The target is ribosome-binding factor A from an Elusimicrobiota bacterium.

Target sequence: MISRRLERVNELLLREIANFVLENQPPDTGLLTFTSVKTTDDLMSARVFYSVLGSDAEKTRAAEALNGMKYDLTRSMRRLESLRRIPVLEFVWDETPERAARINELIQRIHTEEPPPPAPRRRKRPEGQ

Starting nanobody binder, numbered sequentially along the chain: QVQLVESGGGLVQAGGSLRLSCAASGITSSINVVGWYRQAPGKERELVAGIYTRGGKTYYADSVKGRFTISRDNAKNTVYLQMNSLKPEDTAVYYCAAQVFGGGLMAYWGQGTQVTVSS

Backbone model:
């Protein structure tokens, strides 16, 4: 279970990291997005999950760029008044987007291949979950 | 909480142009990235272009660089895909998708718009 304080820390870090990276992202790193942050209870470290949409080369360059930004990113985050210390960051490829993409394909198939029902009814969704 | 509606698809001869629109409604301030994907029959869906809603940085797949341009009108919450020099290989259903800030991968998808490029 994650506390409300830890949830707020995760959300703050996610926003600050995403903003910093957007402003400092080098070219040819694909479409880079941050999906979640998981900070330890003692606030000593945080795993920062990310995804890259693009070629394998762009994915590799993105990982290298993120690791190269760690120092400057941590320095920029020291301005956060709501955190007494900045956790040590680890950027982790988020394999969850591949599963989410498969689920989205199934949802998209339903939307494009089946007509909507004539009138909504109070029952389970027709998606074949 | 976000709805996406694509428009602008149709039939066009090779060498022609089309402009796709993706209108977003609902809680649009949460959108971080809008992407255009396409899926031809029997093929896997592929990312074609993307744009960050803040800063306006863009991404293009190699197959469309120089021919397609993605842009955004923040006031209208609308993202456009200008497609020039169209080839029969561009024939596909084009989907607009949005990644929301703090969410997973592309969480919201439109229903798609057919683009057909005849020889």
């Amino acid at each position: 279970m994650i506390s409300r304080r830890l949830e707020r820390v995760n959300e703050l870090l996610l926003r600050e990291i995403a903003n910093f990276v957007l402003e400092n992202q080098p070219p040819d790193t694909g479409l880079l997005t941050f999906t979640s942050v998981k900070t330890t209870d003692d606030l000593m470290s945080a795993r920062v999950f990310y995804s890259v949409l693009g070629s394998d080369a762009e994915k590799t360059r993105a990982a290298e760029a993120l690791n190269g930004m760690k120092y400057d990113l941590t320095r920029s985050m020291r301005r956060l008044e709501s955190l007494r210390r900045i956790p040590v960051l680890e950027f982790v490829w988020d394999e969850t987007p591949e599963r989410a993409a498969r689920i989205n394909e199934l949802i998209q198939r339903i939307h494009t291949e089946e007509p909507p029902p004539p009138a909504p009814r109070r029952r389970k969704r027709p998606e074949g979950q | 909480q976000v709805q996406l509606v694509e428009s602008g698809g149709g039939l066009v001869q090779a060498g022609g142009s089309l402009r796709l629109s993706c209108a977003a409604s609902g809680i649009t301030s949460s959108i971080n990235v809008v992407g255009w994907y396409r899926q031809a029959p029997g093929k896997e869906r592929e990312l074609v272009a993307g744009i960050y809603t803040r800063g306006g940085k863009t991404y293009y797949a190699d197959s469309v660089k120089g021919r397609f341009t993605i842009s955004r009108d923040n006031a209208k919450n609308t993202v456009y895909l200008q497609m020039n020099s169209l080839k029969p290989e561009d024939t596909a259903v084009y989907y607009c998708a949005a990644q929301v800030f703090g969410g997973g991968l592309m969480a919201y998808w439109g229903q798609g718009t057919q683009v057909t490029v005849s020889s």

All structures here are computed, as is every verdict on whether a change helps, harms or leaves binding alone; nothing was measured.

What happens when the binder takes Y59S in CDR2 and G102T in CDR3? The modelled interaction gets much weaker. Y59 lies against target G30 and L31 and hydrogen-bonds to target E58, while G102 only grazes the target. Serine is probably too short to do the tyrosine's work, but the variant has no reliable pose, and neither substitution can be singled out. The starting design remains the reference for comparison.

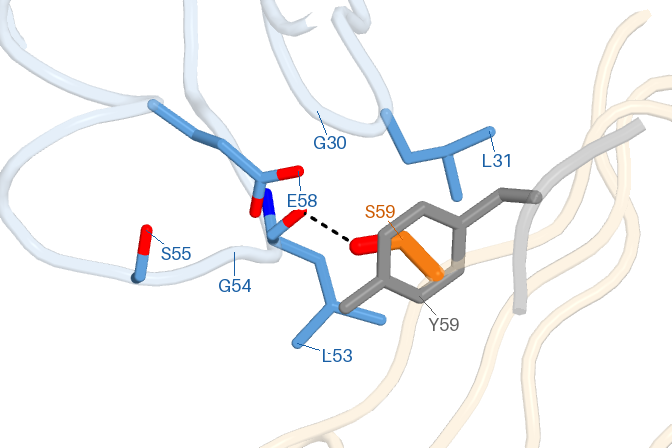
Y59S near target G30, L31 and E58, with the old side chain gray, the new one orange and target residues blue. Dashes in these pictures mark polar contacts in a single prediction; the description keeps to bonds found in a majority of the models.

How does the binder fare with G50K and Y52Q, both in CDR2? The calculation strongly disfavors the pair. Y52 rests on target L22 and L31 and hydrogen-bonds to the backbone of target L32, and G50 just brushes L31. Losing the ring or bringing a long, charged lysine near those leucines could each be costly, though no dependable pose emerges to tell.

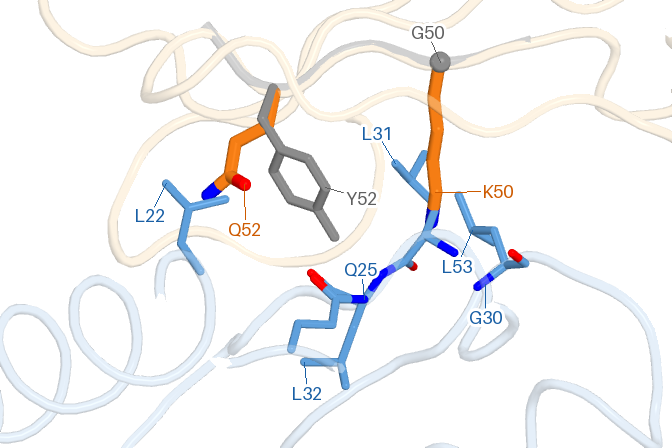
Y52Q and G50K, laid onto the earlier design's pose, near target L22, L31 and L32.

What if the binder exchanges aromatic rings, with Y52F and the CDR3 substitution F101W? The predicted interaction weakens sharply, and the variant cannot be placed with confidence. Phenylalanine lacks the hydroxyl that can bond to the backbone of target L32. Tryptophan adds bulk where F101 meets R15 and A18 on a target helix. Either could be responsible.

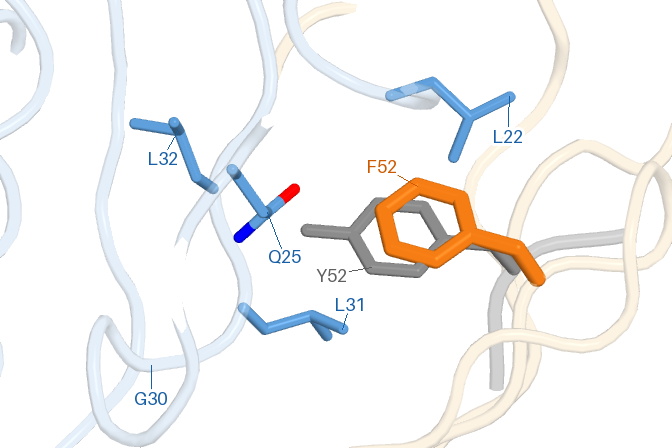
Y52F beside target L22, L31 and L32.

What do Y59W and G102S do together in the binder? The modelled interaction gets weaker. A larger ring replaces the one touching target G30, L31 and E58, and a side chain appears where glycine skims target L14 and T35. With the pose uncertain, this variant alone cannot say which matters.

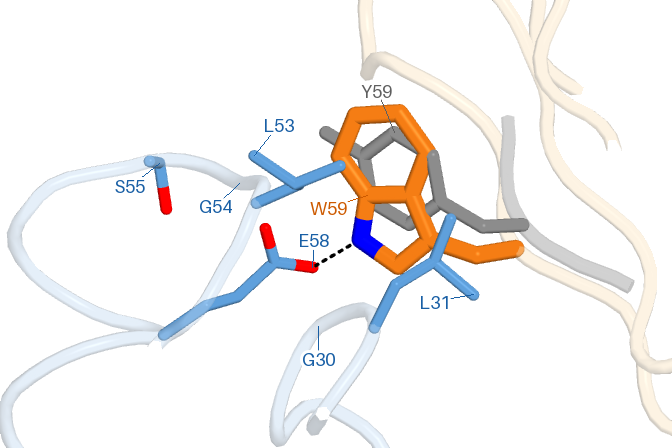
Y59W near target G30, L31 and E58.

How does M106H, in the binder's CDR3, compare? It is disfavored by the calculation. M106 makes only glancing contact with target L31 and L53, and the variant yields no trustworthy pose. A flexible, nonpolar methionine may suit these leucines better than a rigid, polar ring.

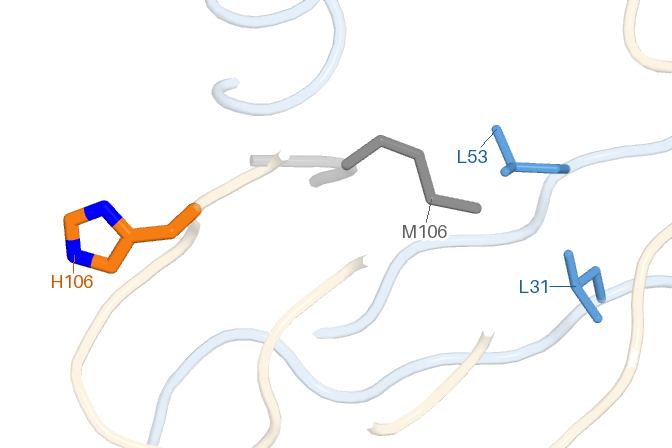
M106H, laid onto the earlier design's pose, near target L31 and L53.

What comes of K57R, which keeps a positive charge in the binder's CDR2? The modelled interaction is essentially unchanged. Lysine touches target L22 and bonds to its backbone. In a shifted pose, arginine instead bonds to the backbone of target loop residues Q25 and P26 and lies along Q25, which also gains a hydrogen bond from binder Y52. The new contacts apparently just offset the old, and the reference stays.

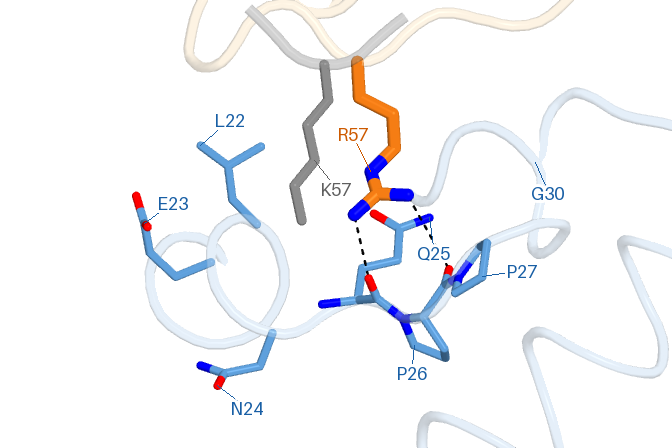
K57R near target L22, Q25 and P26.

What does the binder's Y59W do on its own? The modelled interaction gets stronger, and this variant becomes the reference. Tryptophan keeps the contacts with target G30 and L31 and the hydrogen bond to target E58, and now also presses against E58. The pose shifts, and binder framework residue L47 loses L31. The broader ring probably covers more surface while still offering a hydrogen-bond donor. This result also points to G102S as the liability in the earlier pairing.

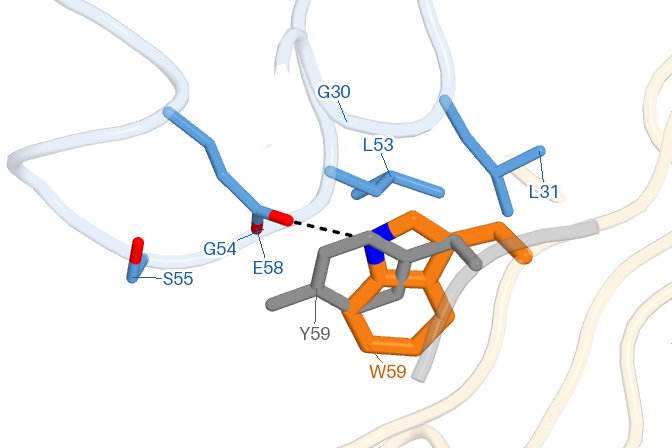
Y59W with target G30, L31 and E58.

How does the binder respond to V33I in CDR1 together with F101L? The calculation favors the pair by a wide margin, and both are carried forward. I33 keeps valine's contact with target L31 and also reaches target L53. F101 sits against target L14 and R15 in the outgoing reference, whereas L101 settles among L14, A18 and F34, a nonpolar patch where helix meets strand.

As the pose adjusts, binder N32 and Q99 gain hydrogen bonds to target T33 and binder R54 meets target L22, though binder W59 leaves target G30. A closer hydrophobic fit is a plausible explanation, but the credit cannot be divided between the substitutions.

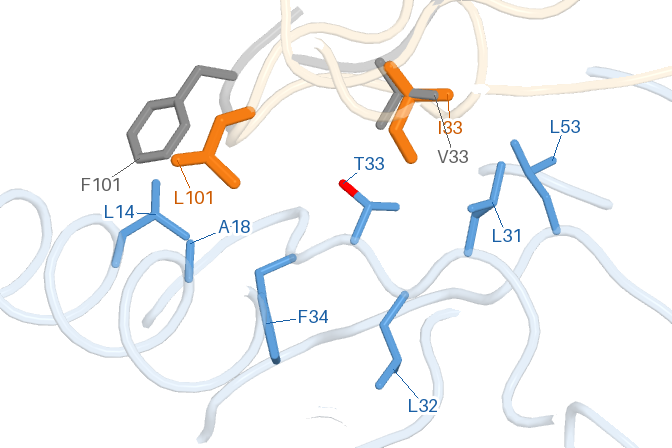
F101L and V33I among target L14, A18, L31, F34 and L53.

What does M106H do in this updated binder? The modelled interaction becomes far weaker. Methionine's light touch on target L53 gives way to no lasting contact. The pose shifts, and binder I33 also loses L53, although binder L105 picks up target S51. Histidine has now been disfavored in both settings, suggesting that M106 helps organize the packing around L53.

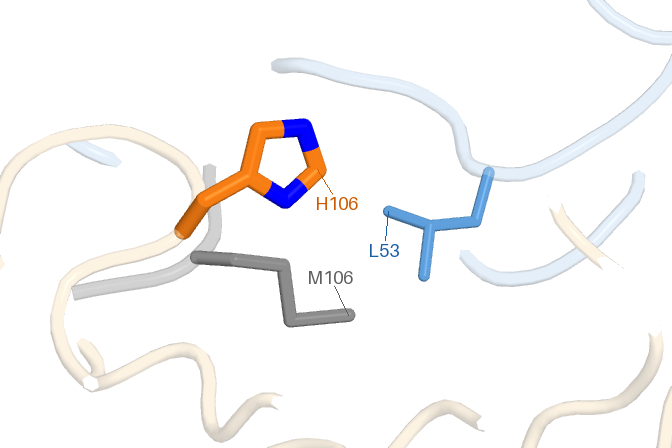
M106H near target L53.

What follows from G50S and L101V in the binder? This variant is heavily disfavored and adopts a different pose. V101 lies on target L22, away from the L14, A18 and F34 patch, and position 50 moves from the edge of target L31 to the edge of target P27. Valine may be too short for the patch, or serine may crowd a spot that suits glycine.

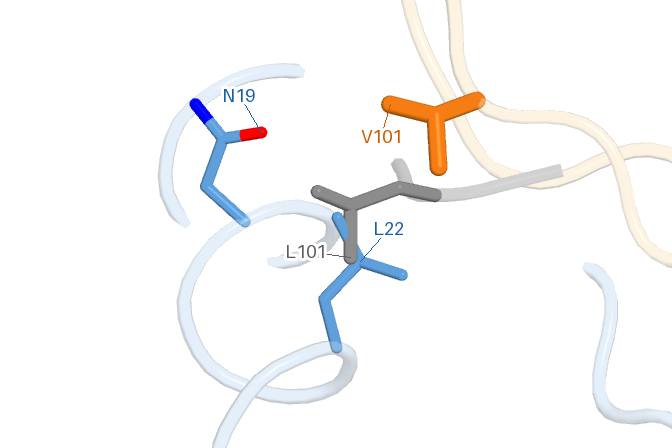
L101V, with the old binder laid onto the new pose, near target N19 and L22.

What about R54K in the binder's CDR2, combined with L101M? Predicted binding is much weaker. K54 still touches target L22 but lacks arginine's hydrogen bond to target N19. M101 retains target A18 while losing L14 and F34, and in the shifted pose binder I33 comes off target L53. Charge and hydrophobicity are conserved, so side-chain shape and bonding geometry seem to matter at one or both positions.

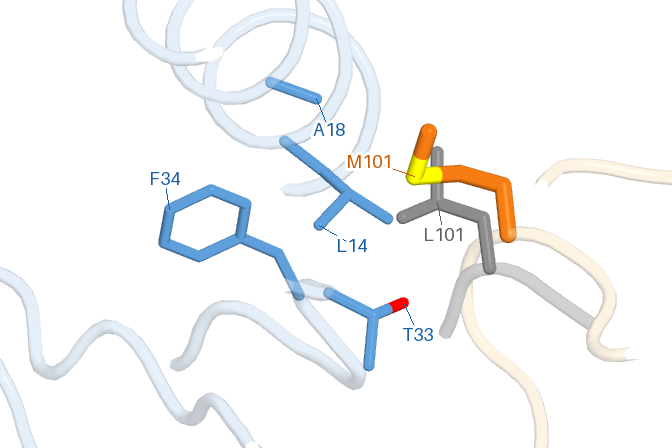
L101M near target L14, A18 and F34.

What happens when asparagine replaces binder glycines in CDR2 and CDR3, as G50N and G103N? The modelled interaction gets weaker. The glycines lightly touch target L31 and T35, respectively. The variant docks differently, with N50 bonding to the backbone of target P27 and N103 grazing target L14. The new bond evidently does not make up for the rearrangement, which either substitution might cause.

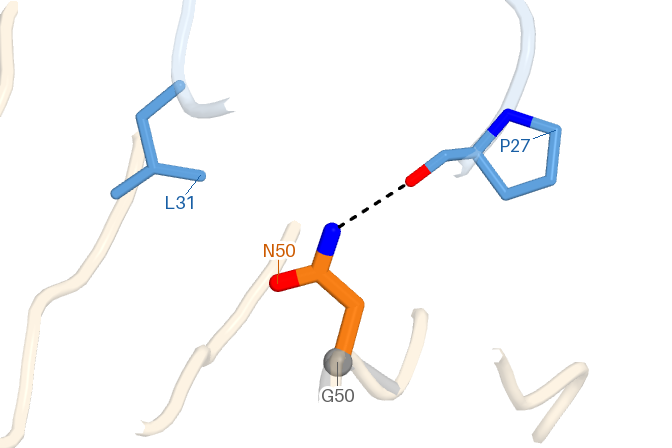
G50N, with the old binder laid onto the new pose, near target P27 and L31.

How does the binder take T58V in CDR2? The calculation rates it about level with the reference, and it is not kept. The pose moves, but threonine and the similarly shaped valine both only skim target L31. The hydroxyl appears to contribute little.

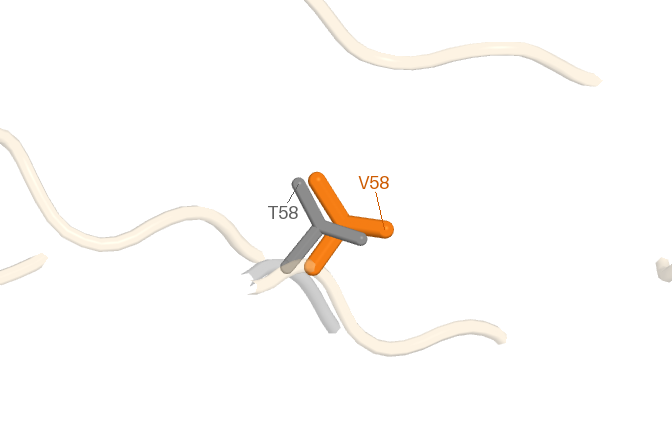
T58V, with no target residue close enough to be drawn.

Where do Y52L and the CDR3 substitution Y108D leave the binder? Its modelled interaction is far weaker. Leucine gives up tyrosine's packing on target L22 and L31 and its hydrogen bonds to target Q25 and the L32 backbone, leaving only faint contacts. As the pose shifts, binder L101 loses target A18 and F34, and binder N32 loses target T33. Gains elsewhere, including a backbone bond between binder G102 and target T35, do not compensate. Position 108 has no steady target contact in either form, so Y52L is the likelier cause, though the aspartate could act indirectly.

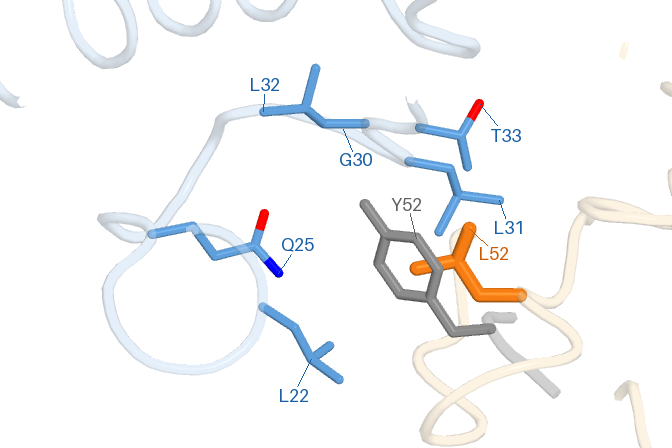
Y52L near target L22, Q25, L31 and L32.

What is the effect of R54Y with G102Q in the binder? The pair is strongly disfavored, and no convincing pose is found. R54 bonds to target N19 and touches target L22, while G102 forms a backbone-to-backbone hydrogen bond with target F34. Tyrosine may not reproduce arginine's bond, and a side chain at 102 may obstruct the close approach to the strand, as could be true of serine and threonine there.

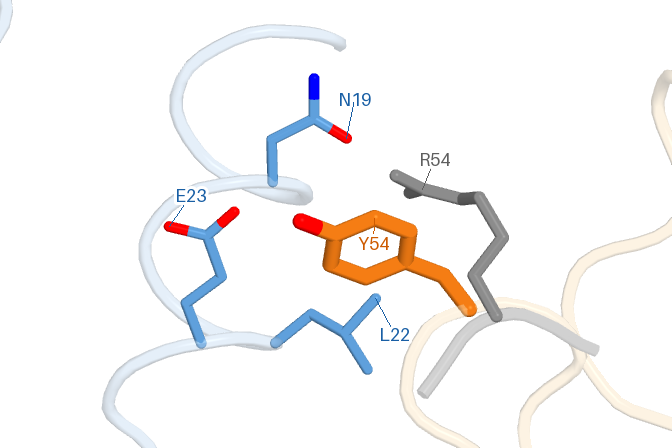
R54Y, laid onto the earlier design's pose, near target N19 and L22.

How does the binder's K57R behave alongside G104S in CDR3? The modelled interaction gets stronger, and both substitutions enter the reference. K57 by now only brushes the target, whereas R57 bonds to the backbone of target Q25 and P26 and rests on Q25 and L31. S104 lightly touches target T35, where glycine had no steady contact. Binder I33, L105 and M106 also gain packing on target T33, S51 and L53, respectively. Arginine's branched tip is well suited to backbone carbonyls, but K57R alone was neutral in the starting design, so the gain may depend on S104 or on the substitutions adopted since.

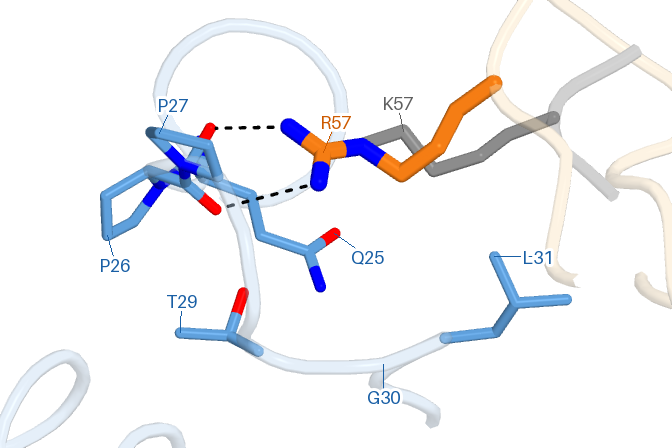
K57R with target Q25, P26 and L31.

What does L105N in the binder's CDR3 bring? The calculation disfavors it. Leucine covers target strand residues S51 and L53, while asparagine leaves them and merely grazes target E98. The pose shifts, and binder M106 loses L53 too. A polar amide seems a poor replacement for leucine on this surface.

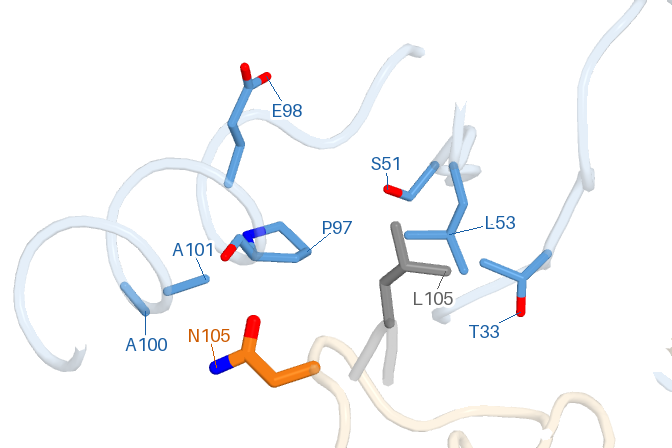
L105N near target S51, L53 and E98.

How do Y52Q and G102L play out in the binder? The modelled interaction weakens greatly. Q52 only brushes target L22, Q25, L31 and L32, without tyrosine's packing or hydrogen bonds. L102 loses the backbone bond to target F34, and in the shifted pose its neighbor L101 no longer sits on target L14, A18 or F34. Both substituted sites lose their hold, so either or both may explain the result.

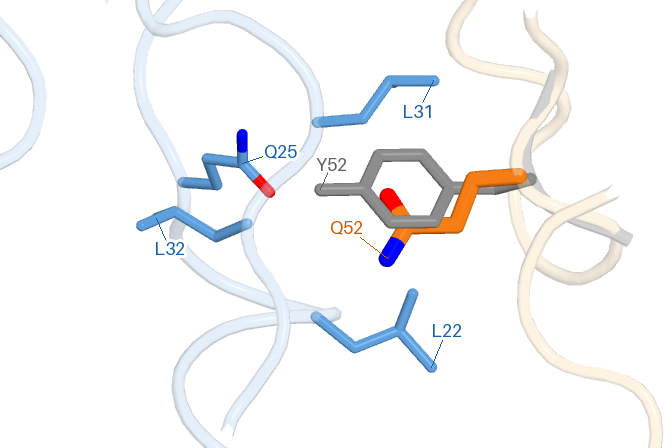
Y52Q, with the old binder laid onto the new pose, near target L22, Q25, L31 and L32.

The best design overall carries V33I, K57R, Y59W, F101L and G104S. The calculation favors it far above the starting design, and its interface is modelled with confidence.

Final binder sequence: QVQLVESGGGLVQAGGSLRLSCAASGITSSINIVGWYRQAPGKERELVAGIYTRGGRTWYADSVKGRFTISRDNAKNTVYLQMNSLKPEDTAVYYCAAQVLGGSLMAYWGQGTQVTVSS

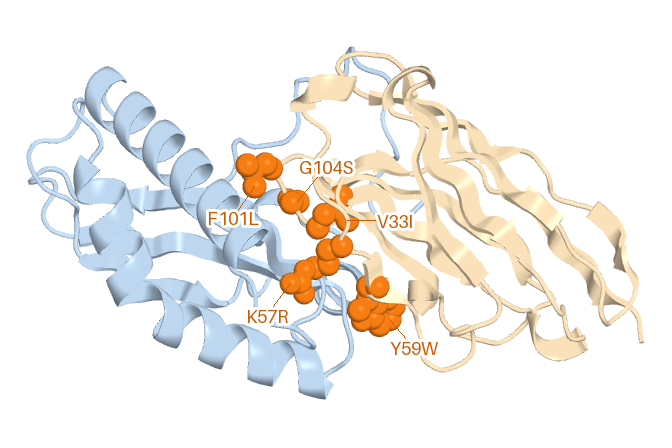
The whole final complex, with the target pale blue, the binder pale orange and side chains that differ from the start as orange spheres.

For this target, the predictions favor well-fitted nonpolar side chains on two patches. Binder I33, L105 and M106, with framework L47, gather around target L53, and I33 also reaches target L31. Binder L101 fits among target L14, A18 and F34, where variants carrying valine or methionine fare much worse.

Around these patches, the favored side chains both pack and hydrogen-bond. In the binder, that means tyrosine at 52 for target L22, Q25, L31 and L32, tryptophan at 59 for target L31 and E58, arginine at 54 for target N19 and L22, and arginine at 57, adopted together with S104, for the target's Q25 and P26 loop. Binder N32 and Q99 add bonds to target T33, and G102 pairs its backbone with target F34.

The calculations argue against polar replacements at binder positions 105 and 106 and against adding a side chain at 102. Every variant that replaces binder G50, Y52 or R54 is also disfavored, though each carries a second substitution, so those cautions are less certain.